# A nanobody against a PqqD family protein

The starting design is a nanobody (VHH) of 116 residues. Its target is a PqqD family protein from Hyphomicrobiales, or possibly one domain of it.

Target sequence: MDSISEDACFEPVSNLEVSEVPDGFVIYDEPNGKVHYLNPTAAIIYSLCNGKKTVADIQSFIRSAYETDEKTELDGFFQELSDANLIVKRK

Starting design: EVKLVESGGGLVQPGGSLRLSCAASGSLSSLLIVGWYRQTPGKQRDLVADIILDSLIKYGDSVKGRFTISRDNTKNTVYLQMNSLKPEDTAVYYCYGQTLLNKEYWGQGTQVTVSS

The predicted pose of the binder on its target:
């Protein structure tokens, strides 16, 4: 997957089982027999991928919440979640 | 389980003000996103304003500077203060909420009409 557009919206892949745990999420992908662990930051990013928030919207929130002005490291979260088939780009 | 009920809509003249309220059953603090959307007939619902984790507020471009969203967790209520209203603000306004686990809640809507 190439670069992630700031205007892109992601939504969660359907039919995953998501459980809240003290340090984030556990996501069970039964068809593929996989269990994914999301730390607190990844869990928040995943939750904001609701088909309505753009990548730019989510980055703005995370930078504000974590008092960081650095611009690019957040693309890695979207790429990792997408590569793991936890989120999918909405048209 | 959360239920959202809007109030405060009505008829107002251009340049006037209205304050919408959204009362929640269940705790607003359980919602990741709370906000307001609006819809005119034949169109999709558009973002008016939202708050993420009581931290980041975003406004739709057409209302920025005129509308203010706020929340009061002790009253379990979200507010939308609408100032300098224009005829194009006429719409049904919906309260919106989303949990951390991607469950969405919508209110029934309240009509706002801006007309001379």
């Amino acid at each position: 997957m190439d670069s992630i557009s700031e205007d892109a919206c992601f939504e969660p892949v359907s039919n995953l089982e998501v459980s809240e745990v003290p340090d984030g999420f556990v996501i069970y992908d039964e068809p593929n027999g996989k269990v994914h662990y999301l730390n607190p930051t990844a869990a928040i990013i995943y939750s904001l991928c609701n088909g309505k928030k753009t990548v730019a919207d989510i980055q703005s929130f995370i930078r504000s919440a974590y008092e960081t002005d650095e611009k690019t490291e957040l693309d890695g979260f979207f790429q990792e979640l997408s590569d793991a088939n936890l989120i999918v780009k909405r048209k | 389980e959360v239920k959202l009920v809007e109030s405060g809509g009505g008829l107002v003249q251009p340049g006037g003000s209205l304050r919408l309220s959204c009362a929640a059953s269940g705790s607003l603090s359980s919602l990741l996103i709370v906000g307001w959307y609006r819809q005119t007939p034949g169109k999709q619902r558009d973002l008016v304003a939202d708050i993420i984790l009581d931290s980041l507020i975003k406004y739709g471009d057409s209302v920025k500077g005129r509308f203010t969203i706020s929340r009061d967790n002790t009253k379990n209520t979200v507010y939308l203060q609408m100032n300098s209203l224009k005829p194009e603000d006429t719409a049904v306004y919906y309260c919106y909420g989303q949990t951390l686990l991607n469950k969405e809640y919508w209110g029934q809507g309240t009509q706002v009409t801006v007309s001379s």

Residues are numbered sequentially along each chain, not by an antibody scheme. Every structure and every effect on binding described here is computed rather than measured.

The nanobody sits against the target's helical residues Ser47, Leu48, Asp57 and Phe61 and a neighboring loop. Binder Leu32 and Ile33 in CDR1 and Ile52 in CDR2 gather around target Leu48. In CDR3, Gln98 and the backbone of Leu100 hydrogen-bond to target Ser47, while Leu101 rests against target Phe25. Salt bridges join binder Asp50, Lys58 and Glu104 to target Lys53, Asp57 and Lys52, respectively.

Each variant makes one replacement in the running best, which is initially the starting design.

## 1. Asn102 to His

Binder Asn102, in CDR3, only grazes target Pro12, Tyr46 and Ser47. When it becomes His, predicted binding gets much better, and the variant becomes the running best.

The pose shifts, and His102 lies against all of those residues and target Asn50. It also hydrogen-bonds to the backbone of target Tyr46, Ser47 and Cys49. The ring probably fills space that the smaller amide leaves open.

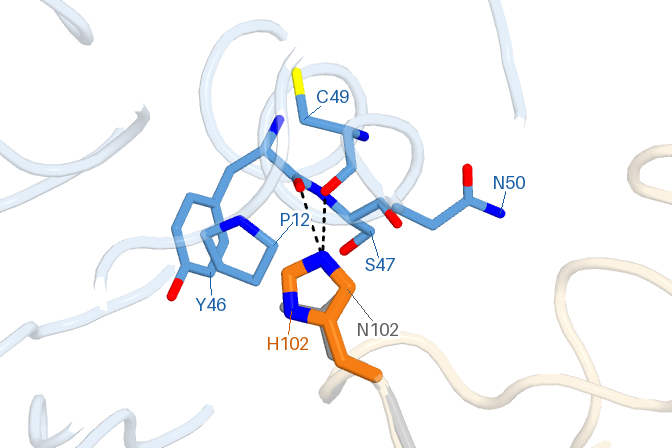
Asn102 to His beside target Pro12, Tyr46, Ser47, Cys49 and Asn50, with the old side chain gray, the new one orange and target residues blue. Each close-up shows one of several predicted models, with close polar atoms joined by dashes; only those that persist from model to model count as bonds in the text.

## 2. His102 to Gln

The binder's new His102 combines close packing with hydrogen bonds to the target backbone. After its replacement by Gln, the predicted affinity is far lower, so His stays.

Gln keeps the hydrogen bonds but no longer lies against target Tyr46 or Asn50. The pose shifts, and packing is lost between binder Lys58 and target Asp57, and between binder Leu101 and target Val18. Hydrogen bonds alone appear insufficient at this position.

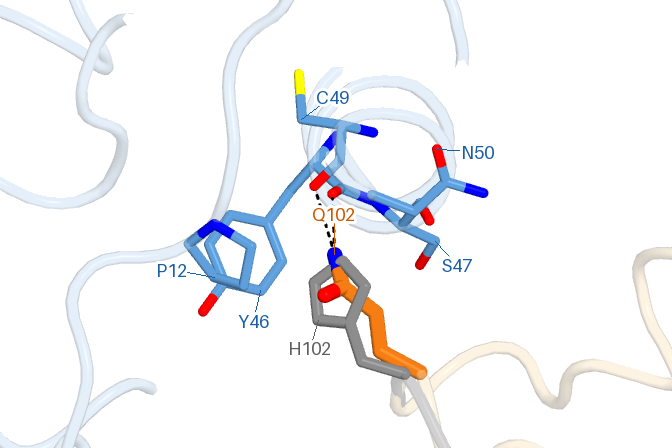
His102 to Gln, shown with target Pro12, Tyr46, Ser47, Cys49 and Asn50.

## 3. Leu56 to Gly

In the running best, Leu56 of CDR2 leans on target Ser60 and Phe61. By the model's reckoning, the Gly variant is a much stronger binder, and it is carried forward.

Gly56 only brushes Phe61, so the contacts do not explain the gain. Removing the side chain may relieve crowding, or glycine's backbone freedom may let the loop settle more comfortably.

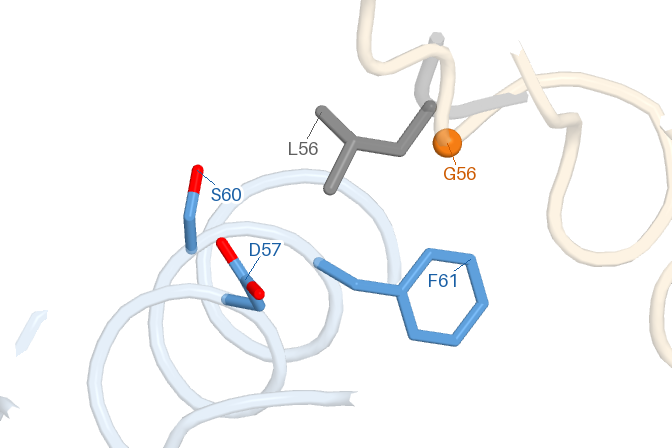
Leu56 to Gly, shown with target Asp57, Ser60 and Phe61.

## 4. Asp50 to Arg

Binder Asp50, in CDR2, forms a salt bridge with target Lys53. The Arg variant is predicted to bind far less tightly than the running best and is set aside.

The model finds no reliable placement for this variant, so its contacts are unknown. Arg removes the negative partner of Lys53 and brings a positive charge in its place, which plausibly destabilizes the interface.

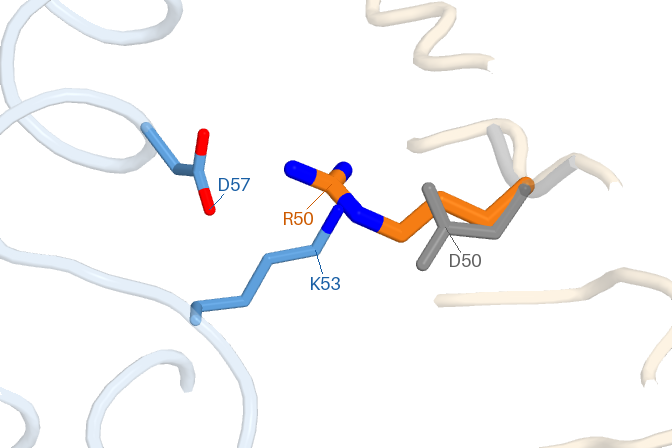
Asp50 to Arg, with the variant laid onto the earlier pose near target Lys53 and Asp57.

## 5. Asp50 to Trp

The same binder Asp50, still paired with target Lys53, now gives way to a large, uncharged Trp. Built from the running best, this variant is computed to be much the weaker binder, and Asp is retained.

Again the pose is uncertain. Since Trp adds no positive charge, repulsion cannot account for both results. The lost salt bridge is a likely common cause, although both replacements are also much bulkier than Asp.

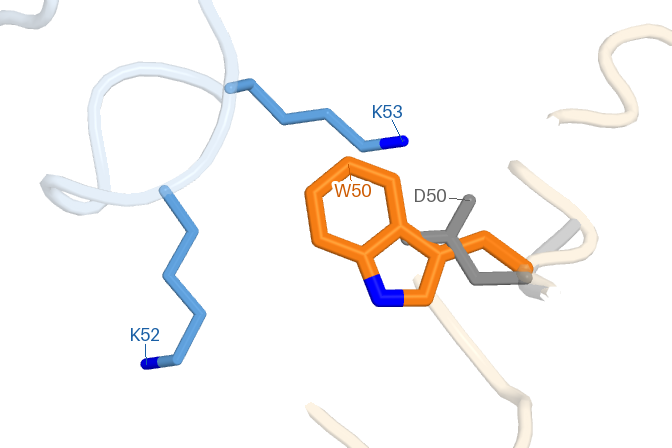
Asp50 to Trp, with the variant laid onto the earlier pose near target Lys52 and Lys53.

## 6. Ile33 to Tyr

Binder Ile33, in CDR1, makes a hydrophobic contact with target Leu48. According to the prediction, Tyr here makes the binder far worse at holding the target, and the replacement is dropped.

Tyr33 touches target Leu48, Asn50 and Lys53 and hydrogen-bonds to the Leu48 backbone. However, the pose shifts, and binder Ile52 loses its contact with target Lys53. The ring seems to make its new contacts at the expense of the surrounding fit.

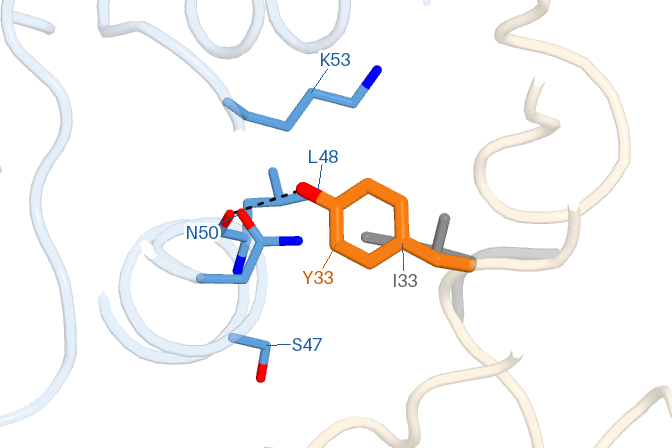
Ile33 to Tyr, shown with target Ser47, Leu48, Asn50 and Lys53.

## 7. Tyr96 to Arg

Binder Tyr96, at the base of CDR3, makes only glancing contact with target Asn50 and Lys52. When it is changed to Arg, predicted binding gets much worse, so Tyr remains.

No dependable pose emerges. With so little direct contact to lose, the likelier problem is the positive charge introduced near target Lys52.

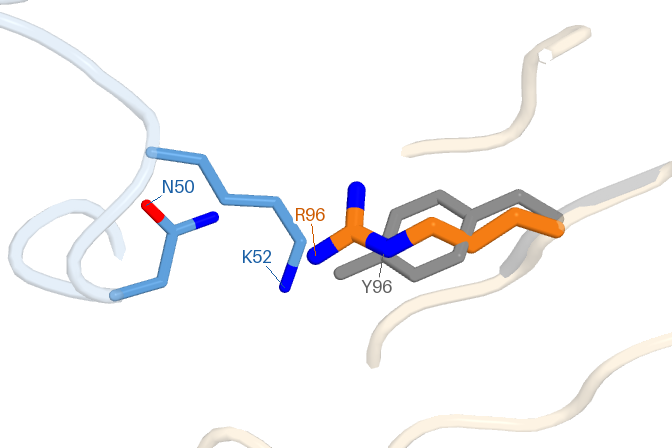
Tyr96 to Arg, with the variant laid onto the earlier pose near target Asn50 and Lys52.

## 8. Leu32 to Val

Binder Leu32, in CDR1, rests against target Ser47 and Leu48. After its replacement by Val, the predicted affinity is about the same, and the running best is unchanged.

The shorter Val only just reaches Leu48. The fuller contact made by Leu therefore seems to contribute little.

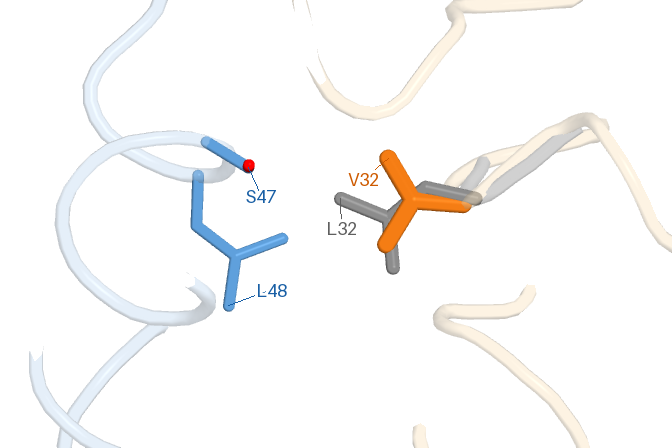
Leu32 to Val, shown with target Ser47 and Leu48.

## 9. His102 to Leu

Binder His102 lies against target Pro12, Tyr46, Ser47 and Asn50 and hydrogen-bonds to the nearby backbone. By the model's reckoning, the Leu variant is about as good a binder as the running best, which keeps His.

Leu preserves the packing without the hydrogen bonds. Nearby, binder Leu100 gains contact with target Phe25, while binder Leu101 loses target Val18. Taken with the Gln variant, this suggests that filling the site matters more than hydrogen bonding to it.

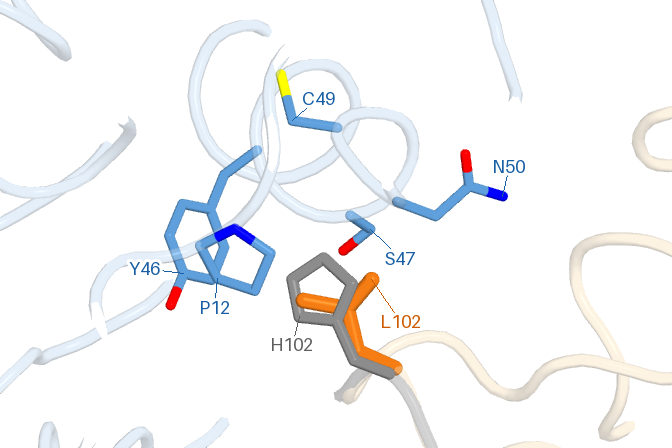
His102 to Leu, shown with target Pro12, Tyr46, Ser47, Cys49 and Asn50.

## 10. Tyr96 to Met

Binder Tyr96, which skims target Asn50 and Lys52, is replaced by the flexible, uncharged Met. This variant is predicted to bind about as tightly as the running best and is not adopted.

Met96 makes no persistent contact with the target. The aromatic ring appears dispensable, which supports charge as the explanation for the Arg result.

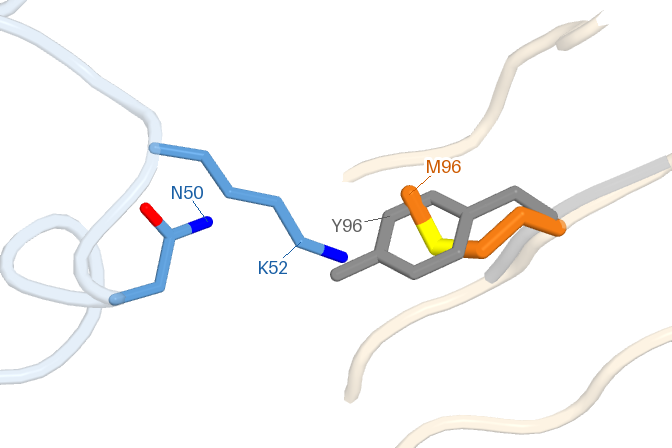
Tyr96 to Met, shown with target Asn50 and Lys52.

## 11. His102 to Trp

Binder His102, in its site beside target Pro12 and Tyr46, is exchanged for the larger Trp. The variant is computed to be neither appreciably stronger nor weaker than the running best, so His is kept.

Trp touches the same target residues and hydrogen-bonds to the backbone of Ser47 and Cys49, though not Tyr46. His, Leu and Trp all lie against target Tyr46 and Asn50, whereas Asn and Gln lack that close contact. This is probably what separates the two groups.

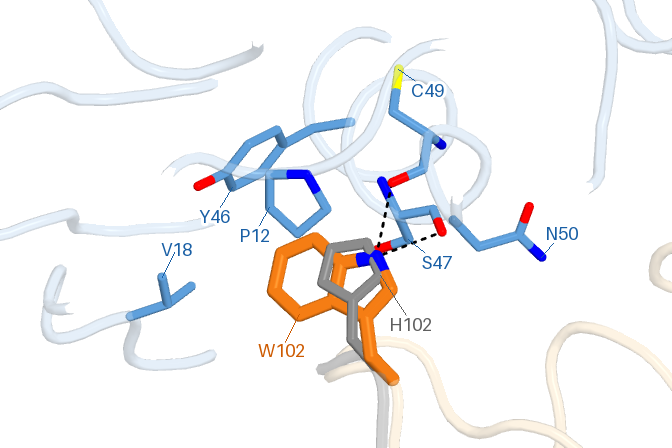
His102 to Trp, shown with target Pro12, Val18, Tyr46, Ser47, Cys49 and Asn50.

## 12. Ile33 to Leu

Binder Ile33, which contacts target Leu48, is replaced by its isomer Leu. According to the prediction, this makes the binder worse at holding the target, and Ile stays.

Leu33 touches target Lys53 instead of Leu48. Its size and hydrophobicity are essentially unchanged, so shape is the likely cause. Ile branches closer to the backbone and seems to fit Leu48 in a way that neither Leu nor Tyr reproduces.

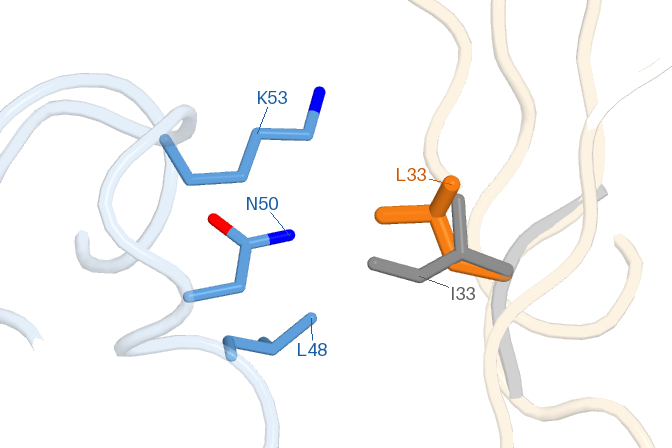
Ile33 to Leu, shown with target Leu48, Asn50 and Lys53.

## 13. Tyr96 to Asp

Binder Tyr96 sits at the fringe of target Asn50 and Lys52. When it becomes the negatively charged Asp, predicted binding stays about where it was, and the running best stands.

Asp96 makes only slight contact with Lys52. The charge is tolerated, but the side chain may be too short to form a salt bridge.

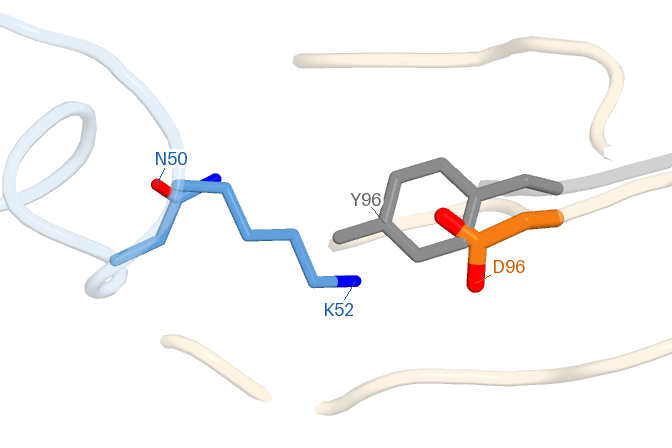
Tyr96 to Asp, shown with target Asn50 and Lys52.

## 14. Ile52 to Thr

Binder Ile52, in CDR2, nestles among target Leu48, Lys53 and Phe61. After its replacement by Thr, the predicted affinity is far lower, so Ile is retained.

The model cannot place this variant with confidence. Thr branches like Ile but is smaller and polar, and it probably covers the hydrophobic surface of Leu48 and Phe61 poorly.

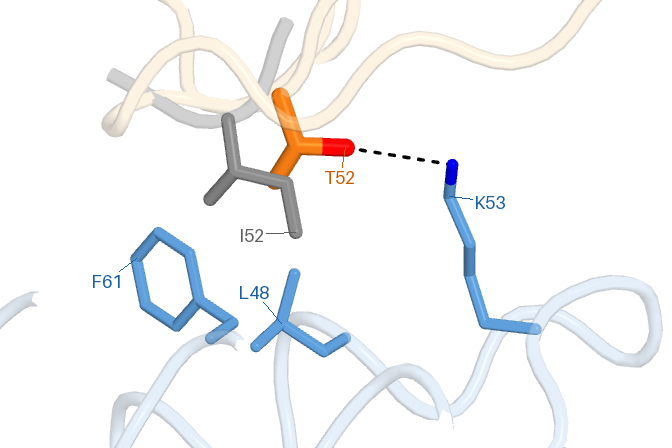
Ile52 to Thr, shown with target Leu48, Lys53 and Phe61.

## 15. Tyr96 to Glu

Binder Tyr96, in light contact with target Asn50 and Lys52, is changed to Glu, an acid longer than Asp. By the model's reckoning, this variant binds about as well as the running best, and it is not carried forward.

Glu96 does form a salt bridge with target Lys52. That lysine already pairs with binder Glu104 in the running best, so another acidic partner may add little.

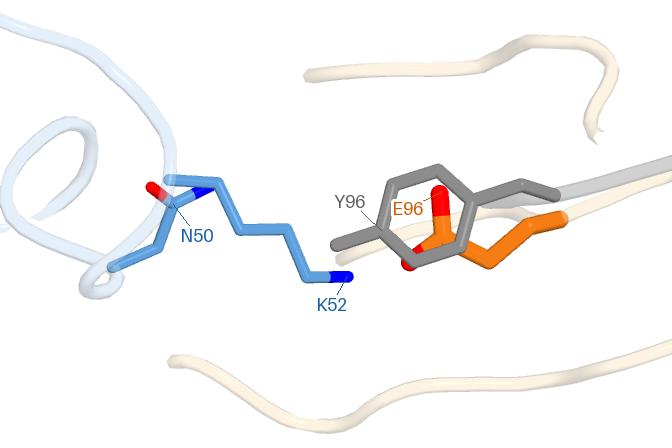
Tyr96 to Glu, shown with target Asn50 and Lys52.

## 16. Leu100 to Ile

Binder Leu100, in CDR3, hydrogen-bonds through its backbone to target Ser47. The Ile variant is predicted to bind about as tightly as the running best, which keeps Leu.

Ile100 preserves that bond and adds contact with target Glu20 and Phe25, both in strands. The position seems to act mainly through its backbone, which the two residues share.

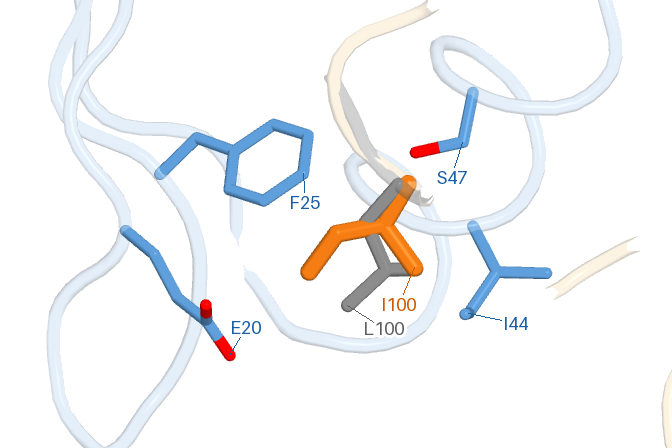
Leu100 to Ile, shown with target Glu20, Phe25, Ile44 and Ser47.

## What the target wants from a binder

The best design carries two replacements, Asn102 to His and Leu56 to Gly. It is predicted to bind far better than the starting design, and its interface is modelled with confidence.

Final design: EVKLVESGGGLVQPGGSLRLSCAASGSLSSLLIVGWYRQTPGKQRDLVADIILDSGIKYGDSVKGRFTISRDNTKNTVYLQMNSLKPEDTAVYYCYGQTLLHKEYWGQGTQVTVSS

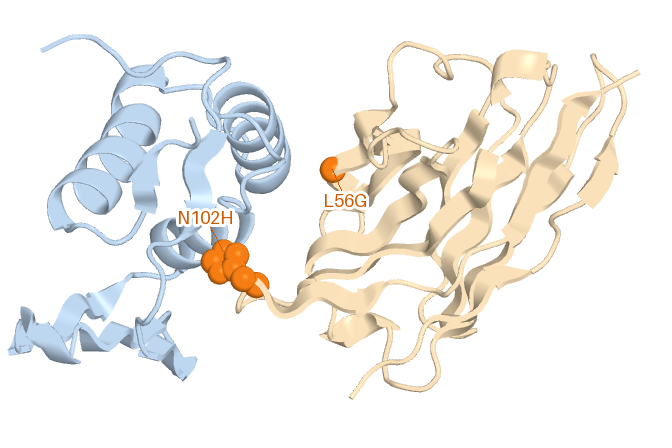
The final complex, with the target pale blue, the binder pale orange and the side chains that differ from the start shown as orange spheres.

The predictions favor a side chain at binder position 102 that fills the site formed by target Pro12, Tyr46, Ser47 and Asn50. His, Leu and Trp all serve, while Asn and Gln do poorly. They also favor Ile at binder positions 33 and 52 against target Leu48, Asp at position 50 opposite target Lys53, and Gly over Leu at position 56.

Binder Gln98, Leu101, Lys58 and Glu104 keep their original partners, and binder Tyr37 and Leu53 touch target Lys52 and Phe61, respectively. No variant tests their importance. Binder positions 32, 96 and 100 tolerate some change, but none of those changes brings a predicted gain.

The predictions argue against positive charge facing target Lys52 or Lys53, bulky substitutes for binder Asp50, a differently shaped side chain at binder position 33, and a small polar one at position 52. Throughout, they favor a close fit over simply adding contacts.